A histidine on one of the target's helices marks this site, next to a stretch rich in alanine, leucine and proline. The target is a tetratricopeptide repeat-containing protein from Gammaproteobacteria, and the binder is a nanobody. All the structures and binding effects described here come from prediction, and none from measurement.

Target sequence: MDLQDFNGDGLYFDEPQSAALDRLLAAAAEQYAEGGAEPPLLAAQALAPDNLSVLVGLYRFYYYQHRYQDALHIALRVMAVVGPRLGLPADWRHIDQDALVMAAARGIGLLRFHLLALKGAGYLCLRLGRFEQGKAMLVKVVELDTDNRLGARLLLDVLAANNAEIVTFPIAATAETRP

Starting nanobody: QVQLVESGGGLVQAGGSLRLSCAASGRTDGIDLMGWFRQAQGKEREFVATILISDGSAYYTNSVKGRFTISRDDATNTVYLQMNSLKPEDTAIYYCAALRKVTSDDDDGPIVTSYWGQGTQVTVSS

Residues are numbered sequentially along each chain, without antibody-specific numbering. Initially, the binder's framework and CDR2 lie against target residues between Ala19 and Leu47, while CDR3 runs from target Leu42 toward His73. Each mutant is built on the template, the best design so far, and replaces it only if predicted to be better.

## Mutant 1

Do you think I53R, K101W, D107Y and V112T together push predicted affinity up or down? Far down.

In the template, Ile53 of CDR2 has no steady contact. In CDR3, Lys101 grazes target Asp70, Asp107 grazes target Leu76 and Gln133, and Val112 rests on target Gln45. The mutant cannot be placed reliably on the target, so no single mutation can be blamed.

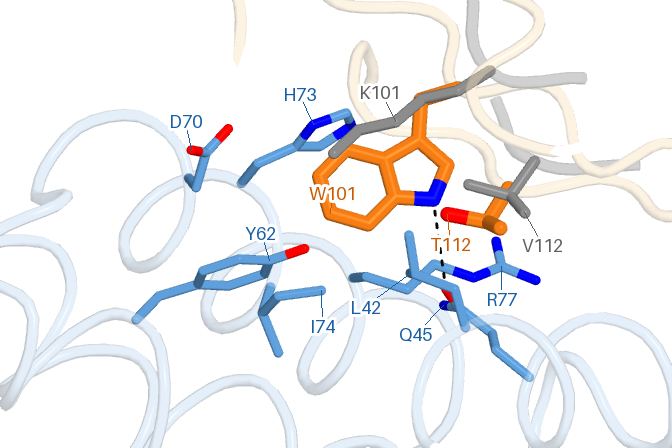
V112T and K101W near target Gln45, His73 and Ile74, with old side chains gray, new ones orange and target residues blue. Throughout, dashed lines are the polar contacts of just the one model drawn; the discussion ignores those that don't recur across predictions.

## Mutant 2

Would L99S leave the binder binding any differently from the template? Yes, far more weakly, by prediction.

Leu99 in CDR3 covers target Leu42, Gln45 and Ala46. With serine, the model finds no convincing binding mode. A small polar side chain probably leaves this largely nonpolar patch uncovered.

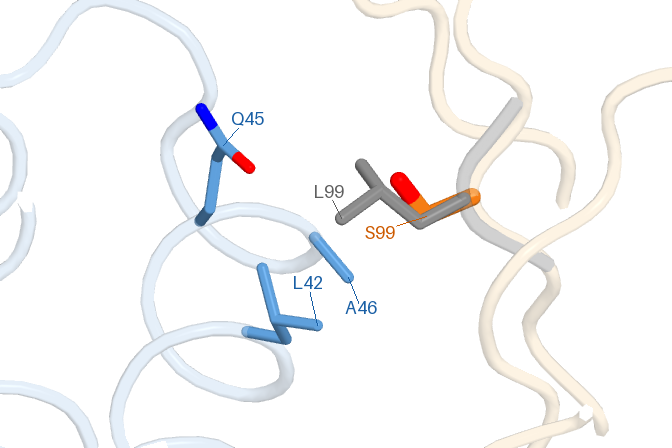
L99S beside target Leu42, Gln45 and Ala46.

## Mutant 3

Do L52F and D107I leave computed affinity intact? No, it drops steeply.

Leu52 in CDR2 lies against target Glu38 and Pro39, while Asp107 makes only glancing contact. No dependable complex emerges for the mutant. Phenylalanine may be too bulky there, but the two effects cannot be separated.

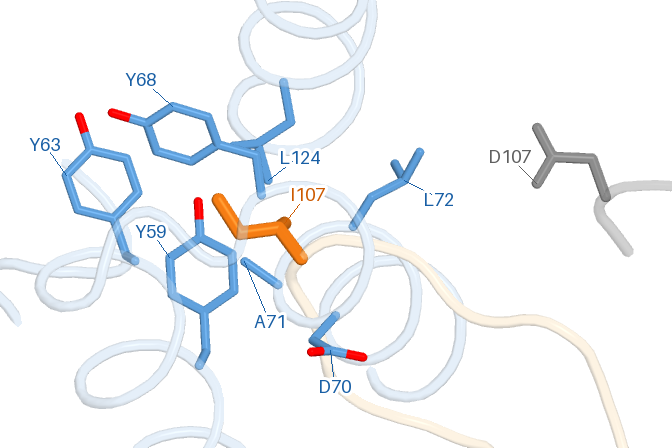
D107I laid onto the earlier pose, with target Tyr68, Asp70 and Leu72.

## Mutant 4

Does L33S disrupt the modelled association? No, it promotes it, and this mutant becomes the template.

Position 33 in CDR1 touches target Leu42 as either leucine or serine. The gains lie elsewhere: binder Thr50 reaches target Ala43, binder Leu52 reaches target Leu42, and binder Asp107 hydrogen-bonds to target Gln133. The smaller side chain may let its neighbours settle closer.

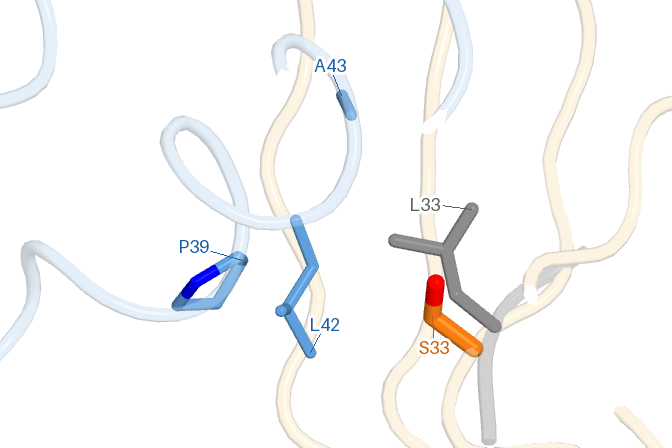
L33S with target Pro39, Leu42 and Ala43.

## Mutant 5

How is the predicted favourability of binding affected by L99I and I111A? It goes down.

Ile99 meets the same target residues as leucine, and Ala111 gives up a faint contact with target Arg77. The framework gains contacts with target Ala20 and Ala46, but those that Thr50, Leu52 and Asp107 acquired with L33S disappear. Isoleucine branches closer to the backbone and may reseat the binder, though I111A could also contribute.

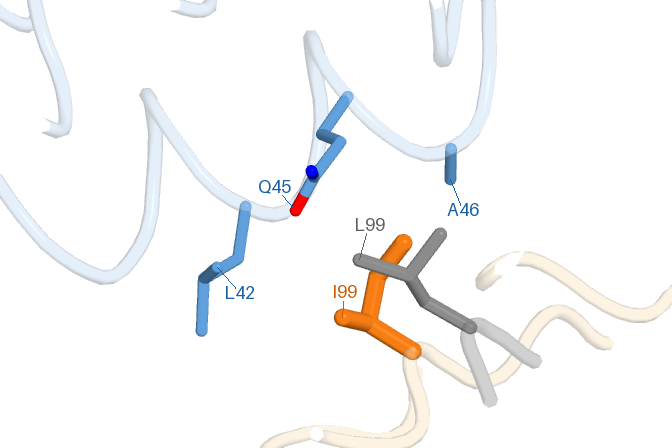
L99I against target Leu42, Gln45 and Ala46.

## Mutant 6

Which way would you expect D32G, G109Y, V112T and S114A to move affinity? Neither way, the prediction suggests, so the template stays.

Tyr109 lies on target His73 and Leu76, which glycine only brushed. Thr112 keeps valine's contact with target Gln45, and Gly32 loses a faint one with target Leu42. Ala114 still touches target Ala46 but lacks the hydroxyl that bonded to its backbone. Binder Asp107 also loses its salt bridge to target Arg93 and its bond to Gln133. New packing seems to offset lost polar contacts.

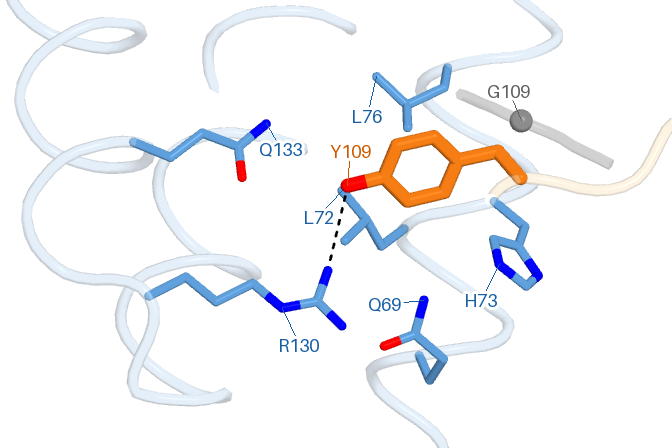
G109Y near target His73 and Leu76, with the old binder laid onto the new pose.

## Mutant 7

Would K101W and D107T change how the binder is predicted to bind? Yes, it binds more strongly in the model, and both mutations enter the template.

Lys101 had no steady partner, whereas Trp101 packs against target Gln45 and Ile74 and hydrogen-bonds to Gln45. An indole suits such a spot, offering both a broad face and an NH donor. Thr107 gives up the salt bridge to target Arg93 but keeps the bond to Gln133 and packs against it. Binder Pro110 adds packing and a backbone hydrogen bond to target Arg77. The credit belongs to the pair, and K101W also appeared in mutant 1, so it is no guarantee by itself.

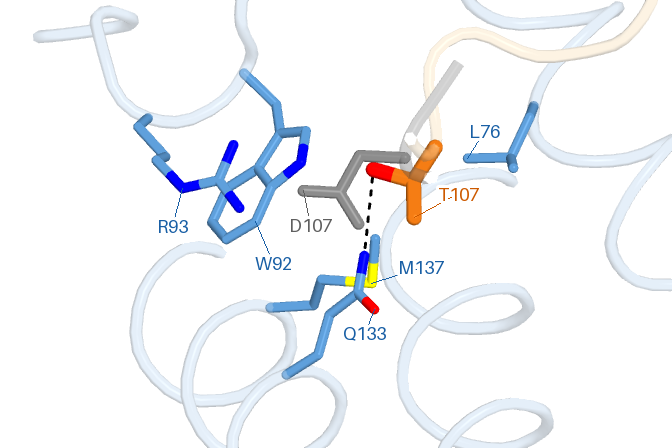
D107T among target Trp92, Arg93, Gln133 and Met137.

## Mutant 8

Does T103L leave predicted affinity intact? Yes, essentially, and the template keeps threonine.

Both side chains at this CDR3 position rest on target His73. Leucine finds no new partner, so its extra nonpolar surface apparently adds little.

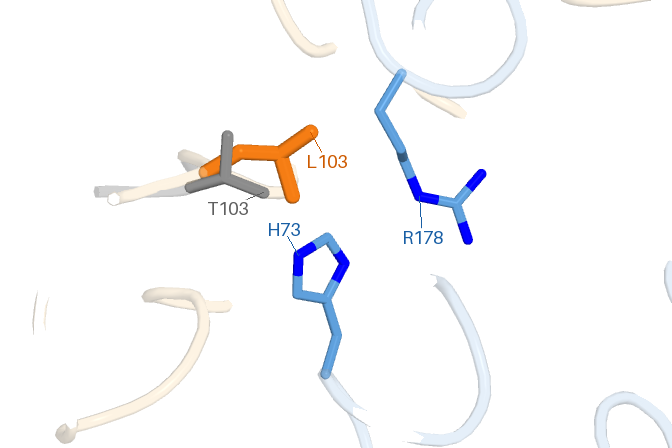
T103L with target His73 and Arg178.

## Mutant 9

Do Y59F and L99F disrupt the computed association? Yes, severely.

Binder Tyr59 in CDR2 normally lies on target Ala27, Gln31 and Pro40. Now the nanobody docks differently, with Phe59 on target Gly129 and Arg130, and Phe99 on target Phe131, Val158 and Leu159. The ring at 99 may not fit leucine's place, and the effect of removing tyrosine's hydroxyl is not isolated.

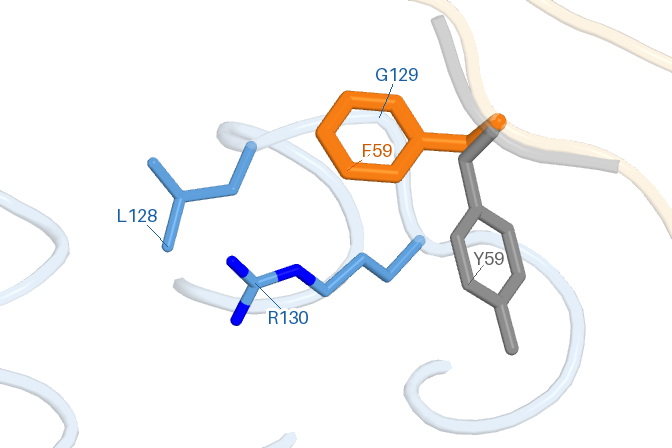
Y59F near target Gly129 and Arg130, with the old binder laid onto the new pose.

## Mutant 10

What do L99F and P110E do to the modelled favourability of binding? It falls sharply.

Phe99 again moves to target Phe131, Val158 and Leu159. Glu110 hydrogen-bonds to target Tyr63 and Tyr123, away from proline's partners, His73 and Arg77. L99F is common to both relocated mutants, making it the likelier cause.

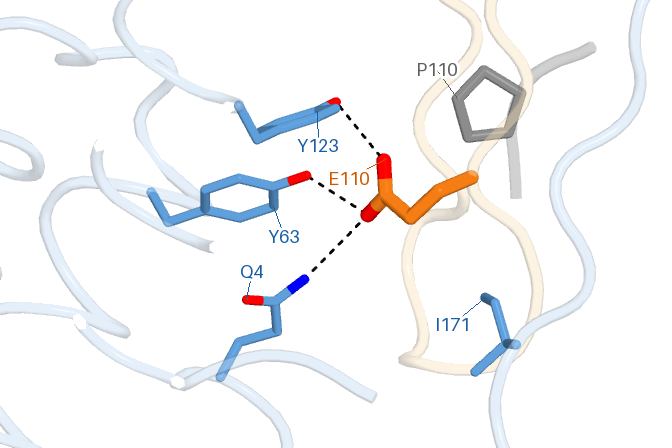
P110E near target Tyr63 and Tyr123, with the old binder laid onto the new pose.

## Mutant 11

In your view, do W101P, T103R, G109R and S114G raise or lower predicted affinity? They lower it greatly.

No trustworthy complex is found. Proline removes the indole that met target Gln45 and Ile74, and glycine removes the hydroxyl that bonded to target Ala46. The arginines replace residues near target His73, where nearby Arg77 could repel them. Any of these changes might contribute.

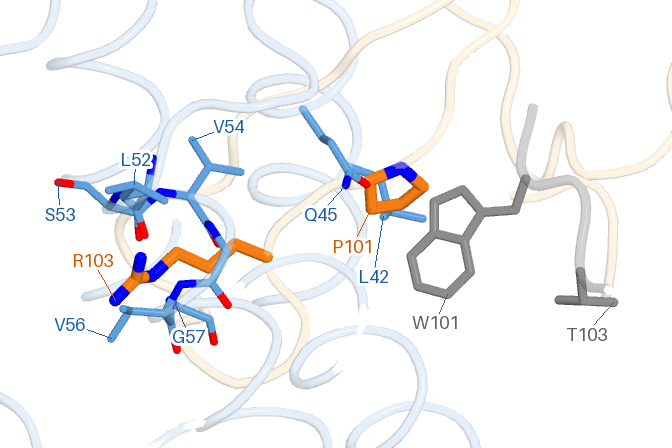
W101P and T103R laid onto the earlier pose, with target Leu42, Gln45 and Leu52 to Gly57.

## Mutant 12

Would S114W make any difference to modelled binding? Yes, it becomes much weaker.

Ser114 in CDR3 sits against target Ala46 and hydrogen-bonds to its backbone. With tryptophan, the binder has no well-defined position. Alanine loses that bond too, yet was tolerated in mutant 6, so bulk is the more plausible problem.

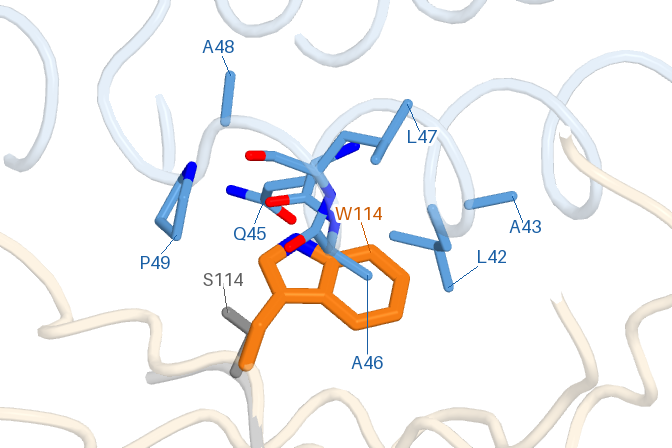
S114W laid onto the earlier pose, near target Ala46, Leu47 and Pro49.

## Mutant 13

Does predicted affinity survive Y59H, L99E, G109D and P110A? No, it falls a long way.

The model cannot settle on a complex. The mutations alter the rings resting on target Pro40 and His73, add an acid near target Leu76, and put a charge where Leu99 covered target Leu42 and Ala46. Given L99S, that last change could be enough, though it is not tested alone.

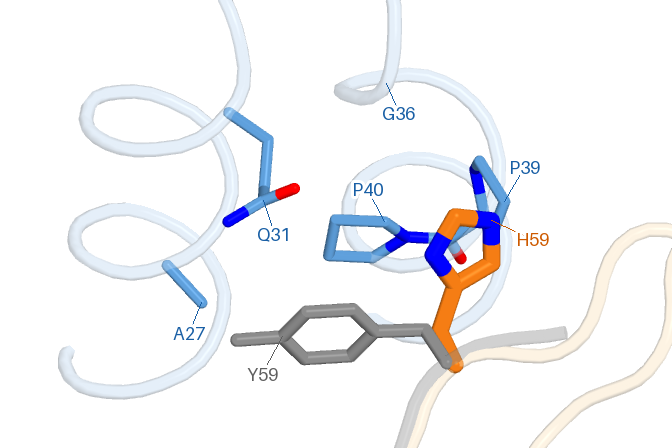
Y59H laid onto the earlier pose, beside target Ala27, Gln31 and Pro40.

## Mutant 14

Does L99R disturb the predicted association? Yes, profoundly.

Leucine's packing on target Leu42, Gln45 and Ala46 gives way to an unresolved binding mode. Arginine has a long aliphatic stem, but none of these target residues offers a countercharge for its tip, which is probably costly to bury.

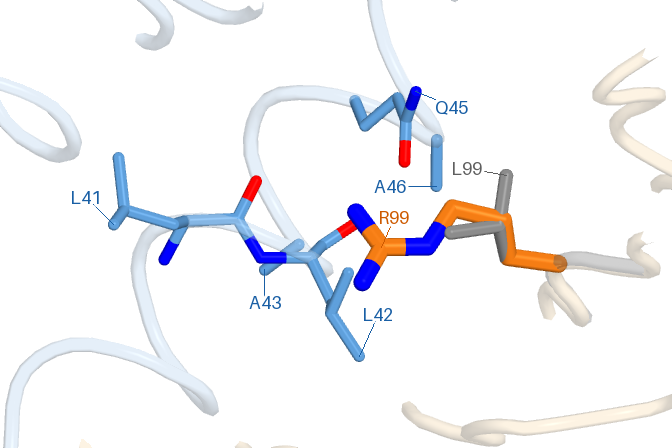
L99R laid onto the earlier pose, near target Leu42, Gln45 and Ala46.

## Mutant 15

How does L52A affect the computed favourability of binding? It goes far down.

Ala52 loses leucine's contacts with target Glu38 and Pro39, and the binder shifts. Leucine's reach appears to hold CDR2 in place. Phenylalanine also fared poorly, alongside D107I, so this spot may call for a medium-sized side chain.

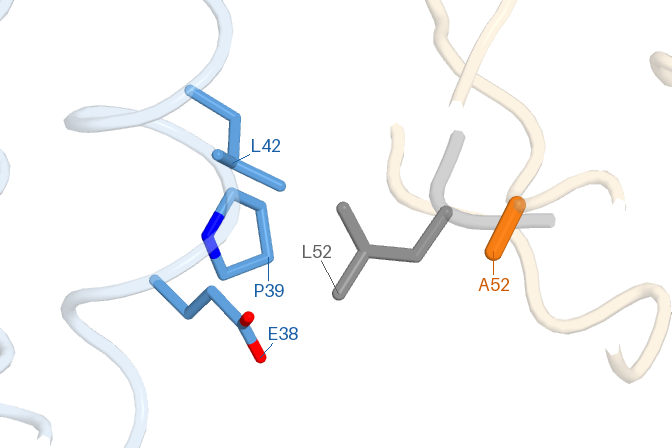
L52A with target Glu38, Pro39 and Leu42.

## Mutant 16

Would you expect Y59D, L99D, T107K and D108L to send affinity up or down? Down, and steeply, according to the prediction.

Aspartates replace the side chains packed on target Pro40 and Leu42. Lysine replaces the threonine bonded to target Gln133, and leucine replaces an aspartate that skims target Leu76. No credible placement results. Charge on the nonpolar patches is a likely cause, leaving the roles of 107 and 108 unclear.

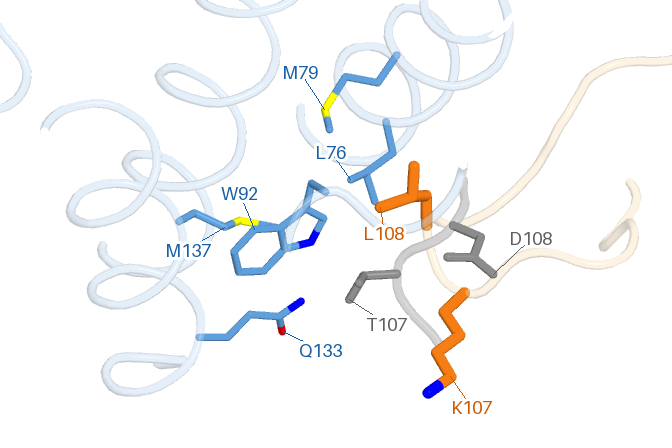
T107K and D108L laid onto the earlier pose, near target Leu76, Trp92 and Gln133.

## Mutant 17

Would D32R, P110A, V112T and S114T alter predicted binding? Yes, they strengthen it, and all four enter the template.

Asp32 in CDR1 only brushed target Leu42, whereas Arg32 forms a salt bridge with target Asp70, despite the like charge of target Arg67 nearby. Ala110 keeps proline's contacts with target His73 and Arg77 and adds Leu76. Thr112, similar in shape to valine, stays on target Gln45 and adds a hydrogen bond to His73. Thr114 preserves serine's bond to target Ala46.

Elsewhere, binder Trp101 gains target Tyr62 and Asp70, and binder Thr103 bonds to His73, while binder Trp116 leaves target Leu47. Better polar pairing may explain the gain, but no mutation earns it alone: V112T and P110A both appeared in mutants that brought no improvement.

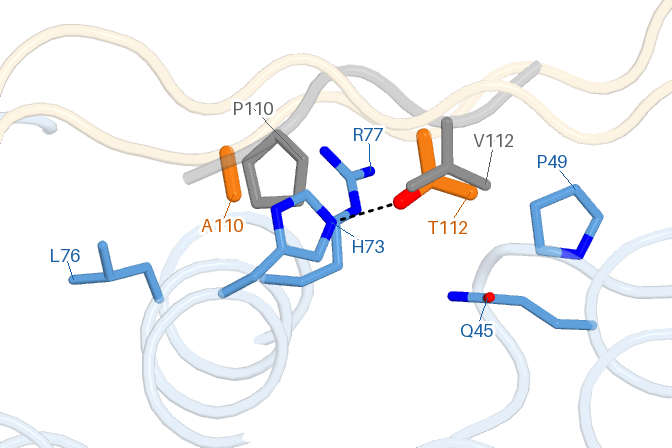
P110A and V112T near target Gln45, His73, Leu76 and Arg77.

## Mutant 18

Do D106G, T107I, D108W and T114D leave modelled affinity intact? No, it drops sharply.

In this template, Thr107 hydrogen-bonds to target Trp92 and Arg93 and touches Met137, while Asp108 forms a salt bridge with Arg93. Ile107 merely rests on target Gln133, and Trp108 on Trp92 and Arg93. Asp114 touches target Ala46 and Pro49 but loses the backbone bond, and Gly106 gives up slight contacts with target Arg130 and Gln133. The new packing apparently cannot repay the lost polar interactions.

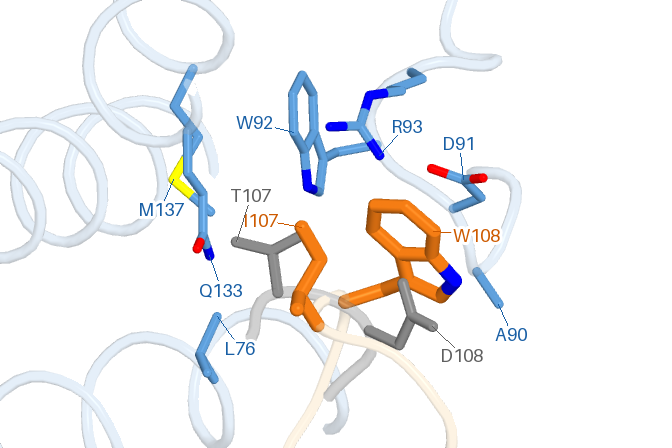
T107I and D108W near target Trp92, Arg93 and Gln133.

## What the target wants

The best design is mutant 17, which carries D32R, L33S, K101W, D107T, P110A, V112T and S114T. Its interface is modelled with confidence, and it is predicted to bind far better than the starting nanobody.

Final nanobody: QVQLVESGGGLVQAGGSLRLSCAASGRTDGIRSMGWFRQAQGKEREFVATILISDGSAYYTNSVKGRFTISRDDATNTVYLQMNSLKPEDTAIYYCAALRWVTSDDTDGAITTTYWGQGTQVTVSS

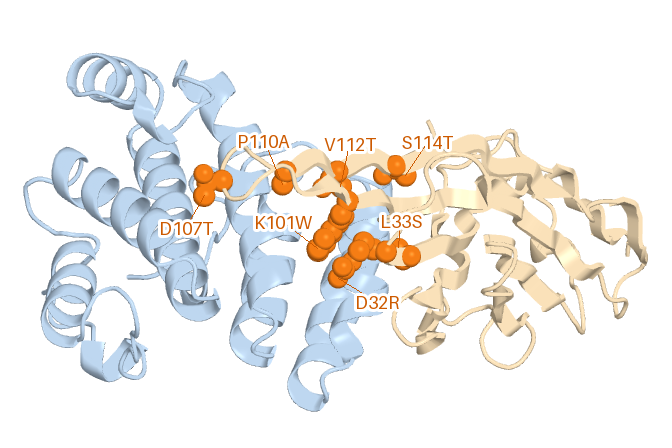
The final complex, with the target pale blue, the binder pale orange and side chains that differ from the start as orange spheres.

The predictions favor a closely fitted nonpolar core, with binder Leu99 on target Leu42, Gln45 and Ala46, and binder Leu52 on target Glu38 and Pro39. Every mutant altering either leucine fares worse. Beside them, a small serine at 33 is preferred to leucine. Binder Phe37, Phe47, Thr50 and Tyr59 extend the packing, though none is tested alone.

Around that core, the favored combinations place tryptophan at 101 against target Gln45 and Ile74, alanine at 110 against His73 and Arg77, and small hydroxyl-bearing residues at 107, 112 and 114 to bond with target Arg93, His73 and Ala46. Binder Arg32 and Asp108 pair with opposite charges on target Asp70 and Arg93. Position 103 accepts threonine or leucine.

The predictions argue against polar, charged or aromatic residues at 99, shortening Leu52, bulk at 114, and trading the polar contacts of 107 and 108 for hydrophobic packing.